# Designing an antibody Fv against UPF0235 protein A2912_02605

The target was the bacterial UPF0235 protein A2912_02605: MDILVKVIPRSSKTEIIEQKENFLKIHLKAAPEKGKANRELINFLANHFKVAKSQIEILKGLTSKNKMIRLIKNQ

The starting Fv, numbered sequentially along each chain, was: VH: EVKLEESGGGLVQPGRSMKLSCVASGFKKGVGWMNWVRQSPEKGLEWIAQILDPGFKKETYYSDSVKGRFTISRDDSKSSVYLQMKNLRSEDMGIYYCTWEKFLPINWGQGTSVTVSS VL: DVVMTQTPLSLPVSLGDQASISCRSSQSLKSGNGSYLLHWYLQKPGQSPKLLIHRGSNRASGVPDRFSGSGSGTDFTLKISRVEAEDLGVYFCSQGLNEPDTFGGGTKLELK

Every structure and binding outcome here was predicted by computer rather than measured.

## Around the target's lysines

We began with light-chain N33→D together with light-chain D101→N, and this variant's affinity was estimated to be lower than that of the running best, then still the starting design. N33, in CDR-L1, had rested against target E57, while D101, in CDR-L3, had formed a salt bridge with target K60. The variant could not be placed reliably on the target. Putting an acid beside a glutamate and removing one beside a lysine could each have hurt, but the pair did not tell us which mattered.

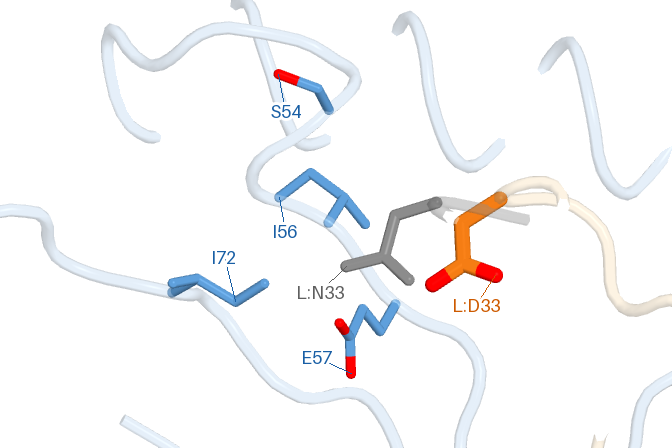
Light-chain N33→D near target S54, I56, E57 and I72, with the old side chain gray, the new one orange and target residues blue, as in all the close-ups. Only one of the repeated predictions is pictured each time, with dashes for its possible hydrogen bonds; some don't hold up in repeat predictions, and the text doesn't count them.

Next came heavy-chain Q50→S, in CDR-H2, whose modelled binding was on par with the running best. The glutamine had only grazed target K60, and the serine made no lasting contact. Elsewhere, heavy-chain W33 and Y61 lost their contacts with target N66, and heavy-chain E59 lost its salt bridge to target K6, at no evident cost. We kept Q50.

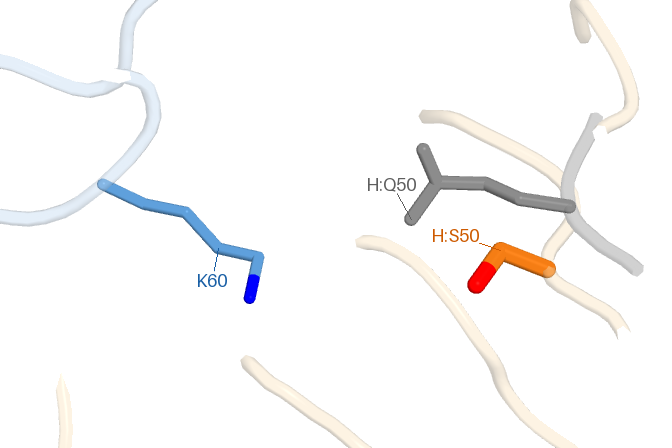
Heavy-chain Q50→S beside target K60.

Heavy-chain E59→Y with heavy-chain K102→M gave, by the model's reckoning, a weaker binder. E59, in CDR-H2, had paired with target K6, and K102, in CDR-H3, had lightly brushed target D2 and M68. No dependable binding mode emerged. Tyrosine could not supply the glutamate's charge, but the previous variant had lost that salt bridge harmlessly, so the ring's bulk or the methionine may have been involved.

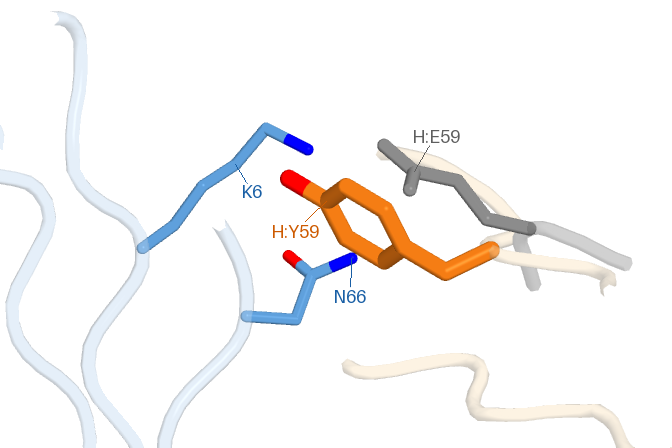
Heavy-chain E59→Y near target K6 and N66, with the variant laid onto the earlier design's pose.

## CDR-H2 and the light-chain loops

For heavy-chain G55→N, the prediction was a large gain of affinity. Glycine, having no side chain, had scarcely reached target F23, whereas the asparagine lay against it. Across the interface, light-chain N33 also picked up a contact with target I56. The likely lesson was that this CDR-H2 position had room for a side chain to cover an aromatic surface, although replacing a flexible glycine may also have steadied the loop. This variant became the running best.

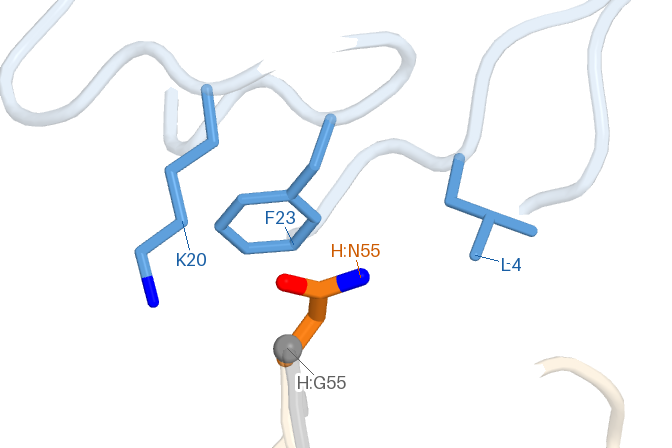
Heavy-chain G55→N with target L4, K20 and F23.

We then came to heavy-chain F56→R with light-chain S35→N, which lowered the computed affinity. F56 had sat across target L4, V5, K6, F23 and N66, and of these the arginine retained only F23. In CDR-L1, the asparagine kept serine's hydrogen bond to target E57 but not its close packing. Nearby contacts rearranged: heavy-chain V31 met target L4 and N22, while heavy-chain F103 left target D2 and I3. A flexible, charged chain seemed a poor substitute for a flat ring on this partly hydrophobic patch, though the two replacements were not separated.

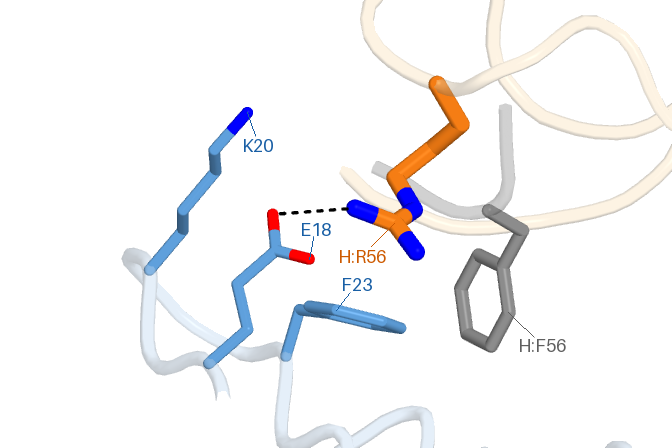
Heavy-chain F56→R with target E18, K20 and F23, the old binder laid onto the new pose.

With light-chain D101→N alone, predicted binding was diminished. The salt bridge to target K60 became a hydrogen bond, and light-chain E99 formed its own salt bridge with that lysine without making up the loss. Because aspartate and asparagine are so alike in shape, the charge at position 101 was probably what counted.

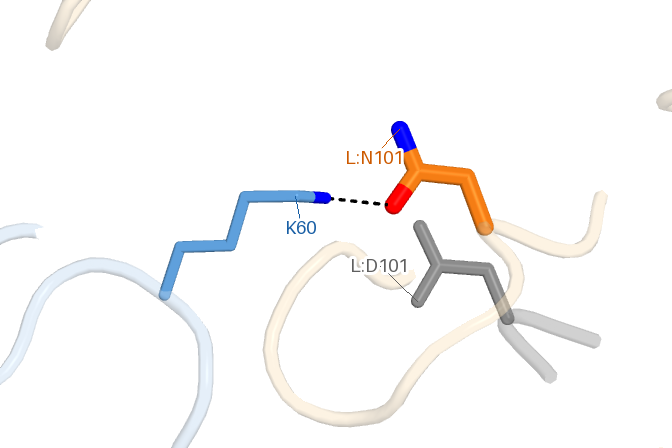
Light-chain D101→N beside target K60.

Light-chain N33→D alone had an estimated affinity below that of the running best. In that design, the asparagine packed against target I56 and E57 and hydrogen-bonded to the I56 backbone. Aspartate, with no amide to donate that bond, lost the I56 contacts and brought a negative charge close to E57. So each half of our first variant was unfavorable by itself, at least alongside heavy-chain N55.

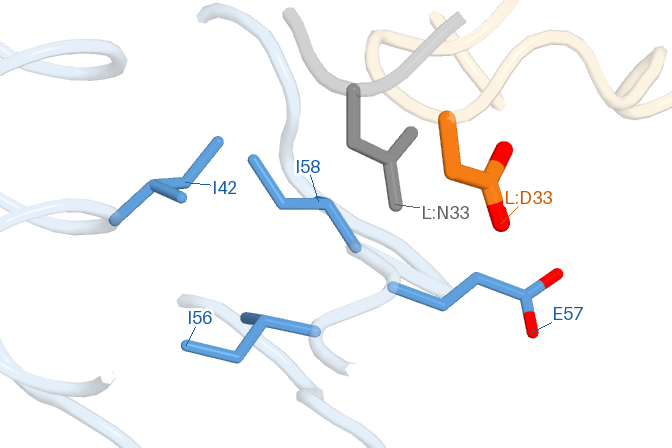
Light-chain N33→D with target I42, I56, E57 and I58.

Back in CDR-H2, heavy-chain L52→G with heavy-chain F56→Q was modelled to bind far more weakly than the running best. L52 had leaned on target N66, which F56 also touched as part of its broad patch. The variant had no trustworthy placement, so we could not read its contacts. Removing both hydrophobic side chains plausibly stripped the loop of much of its packing surface, and the glycine may have loosened it further.

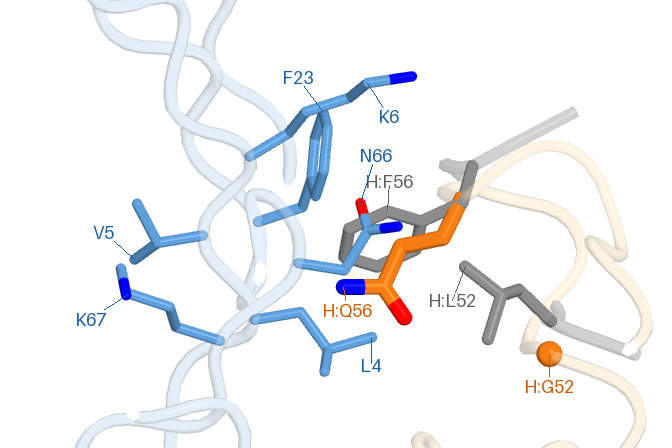
Heavy-chain F56→Q and L52→G with target L4, V5, K6, F23, N66 and K67.

The model reckoned heavy-chain F56→N with heavy-chain L104→V a weaker binder. The asparagine hydrogen-bonded to target K6 and still touched F23, but gave up L4, V5 and N66. In CDR-H3, L104 had only skimmed target L59 and R70, and valine made no persistent contact. Heavy-chain W33 also lost target K67, and light-chain N33 lost its packing on target I56. Once again, a polar residue at position 56 accompanied a loss, suggesting that a hydrogen bond could not repay the ring's packing, although F56 was never replaced alone.

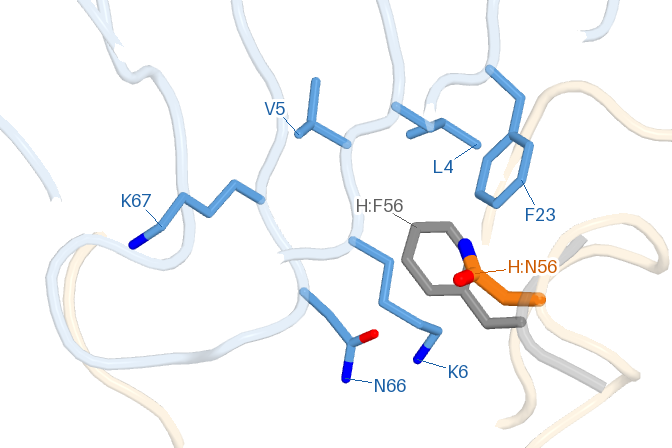
Heavy-chain F56→N with target L4, V5, K6, F23, N66 and K67.

For light-chain S35→A, the predicted outcome was essentially no change in affinity. Serine had hydrogen-bonded to target E57 and packed against it, while alanine hardly reached it. The bond was apparently dispensable, perhaps because light-chain R55 already offered that glutamate a partner. The running best kept its serine.

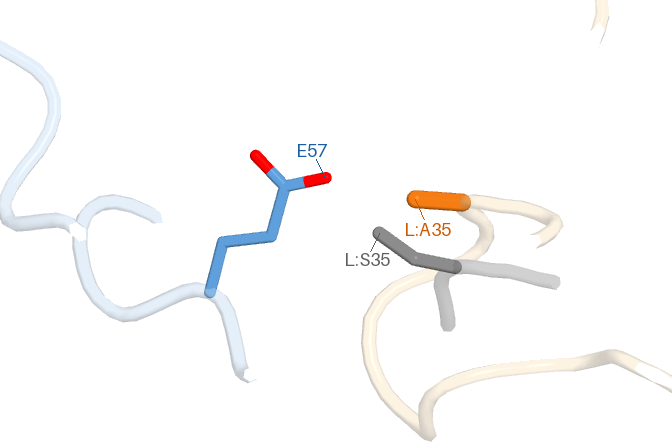
Light-chain S35→A beside target E57.

## The CDR3 loops and their neighbors

Heavy-chain F103→A together with light-chain N98→Q reduced the computed affinity. From CDR-H3, F103 had spanned target D2, I3, L4, L59 and M68, and alanine held on to L59 alone. In CDR-L3, N98 had just grazed target T63, whereas the longer glutamine packed against target L62. Some contacts appeared elsewhere, including heavy-chain D53 against target L4, but did not compensate. The missing ring was the likelier cause, since it had covered hydrophobic side chains on several strands, but this pair could not prove it.

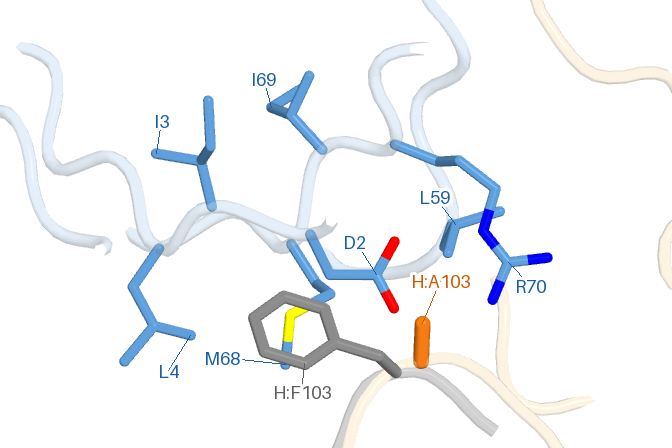
Heavy-chain F103→A with target D2, I3, L4, L59, M68, I69 and R70.

With light-chain L97→P, predicted binding was preserved. Both residues packed against target L62, and the proline also showed a backbone-to-backbone hydrogen bond with it, as leucine had in the starting design. Either nonpolar side chain seemed adequate against this target loop, and L97 stayed.

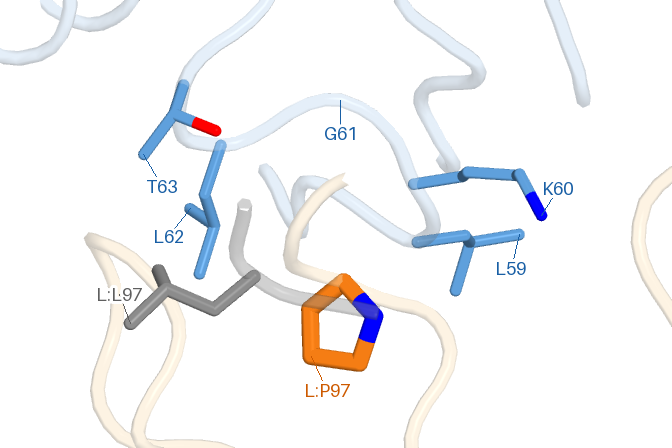
Light-chain L97→P along target L59, K60, G61, L62 and T63.

Heavy-chain L104→T with light-chain G32→N had an estimated affinity higher than that of the running best. Threonine, like leucine, was at the fringe, only brushing target R70. In CDR-L1, glycine had faintly touched target I42, but asparagine hydrogen-bonded to the backbone of target I56 and I58 and packed against I58. Light-chain S31 also gained a bond to the I58 backbone, while light-chain N33 lost its packing on I56. An amide can both donate and accept hydrogen bonds, which suits the edge of a strand, so the contacts pointed toward N32, though no variant isolated it. Both replacements went into the new running best.

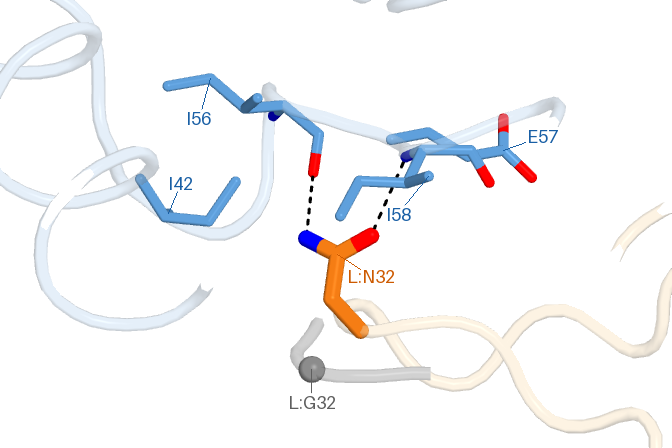
Light-chain G32→N with target I42, I56, E57 and I58.

Heavy-chain N55→L with heavy-chain T104→S was modelled to bind about as well as the running best. Leucine lay against target F23 as asparagine had, and serine dropped threonine's faint contact with target R70. Unless the two effects cancelled, position 55 needed a side chain that reached F23 more than it needed an amide. Neither replacement was carried forward.

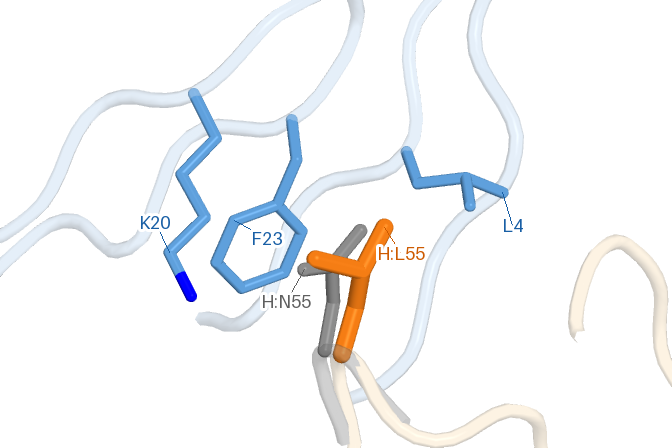
Heavy-chain N55→L with target L4, K20 and F23.

By the model's reckoning, heavy-chain K102→Y was a stronger binder, and it became the running best. Lysine had only grazed target M68, and tyrosine touched L4, N22 and M68 just as lightly. An uncharged ring may have suited these mostly nonpolar neighbors better, but such slight contacts did not really explain the gain.

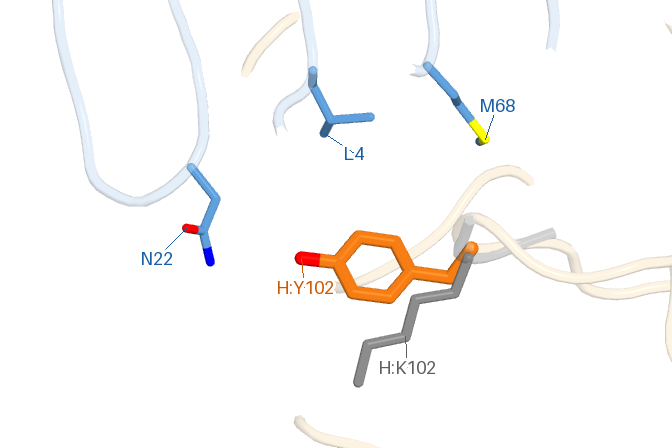
Heavy-chain K102→Y with target L4, N22 and M68.

## What this target wanted

The best design overall carried heavy-chain G55→N, K102→Y and L104→T, plus light-chain G32→N. It had a confidently modelled interface and was predicted to bind far better than the starting design.

Its sequence was: VH: EVKLEESGGGLVQPGRSMKLSCVASGFKKGVGWMNWVRQSPEKGLEWIAQILDPNFKKETYYSDSVKGRFTISRDDSKSSVYLQMKNLRSEDMGIYYCTWEYFTPINWGQGTSVTVSS VL: DVVMTQTPLSLPVSLGDQASISCRSSQSLKSNNGSYLLHWYLQKPGQSPKLLIHRGSNRASGVPDRFSGSGSGTDFTLKISRVEAEDLGVYFCSQGLNEPDTFGGGTKLELK

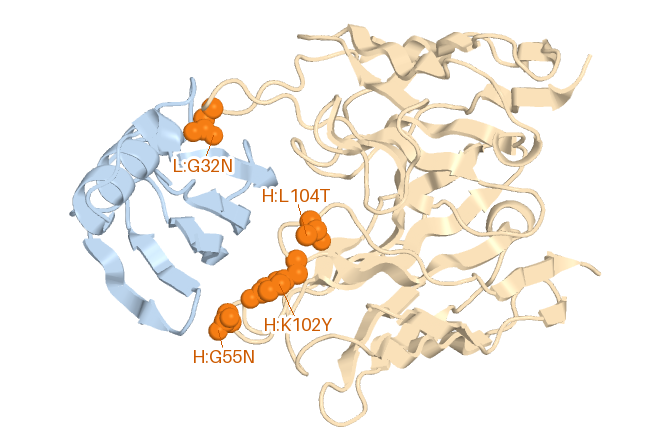
The whole final complex, with the target pale blue, the binder pale orange and side chains that differ from the start as orange spheres.

On the heavy chain, the predictions favored broad packing: F56 over target L4, V5, K6, F23 and N66, and F103 over target D2, I3, L4, L59 and M68. Heavy-chain W33, never varied, spread across target L4, K60 and N66 through M68. Position 55 did best with a side chain reaching target F23, whether asparagine or leucine, and position 102 preferred tyrosine to lysine.

On the light chain, the predictions favored matched polar chemistry: an acid at 101 for target K60, which heavy-chain E101 also engaged, an asparagine at 32 for the backbone of target I56 and I58, and a neutral amide at 33 beside target E57. Heavy-chain 50 and light-chain 35 and 97 tolerated the replacements tried, and heavy-chain 104 made little contact.

The predictions argued against placing an acid beside target E57, neutralizing light-chain D101, or returning heavy-chain 55 to glycine. On the evidence of paired replacements, they also argued against trading heavy-chain F56 or F103 for a small or polar side chain.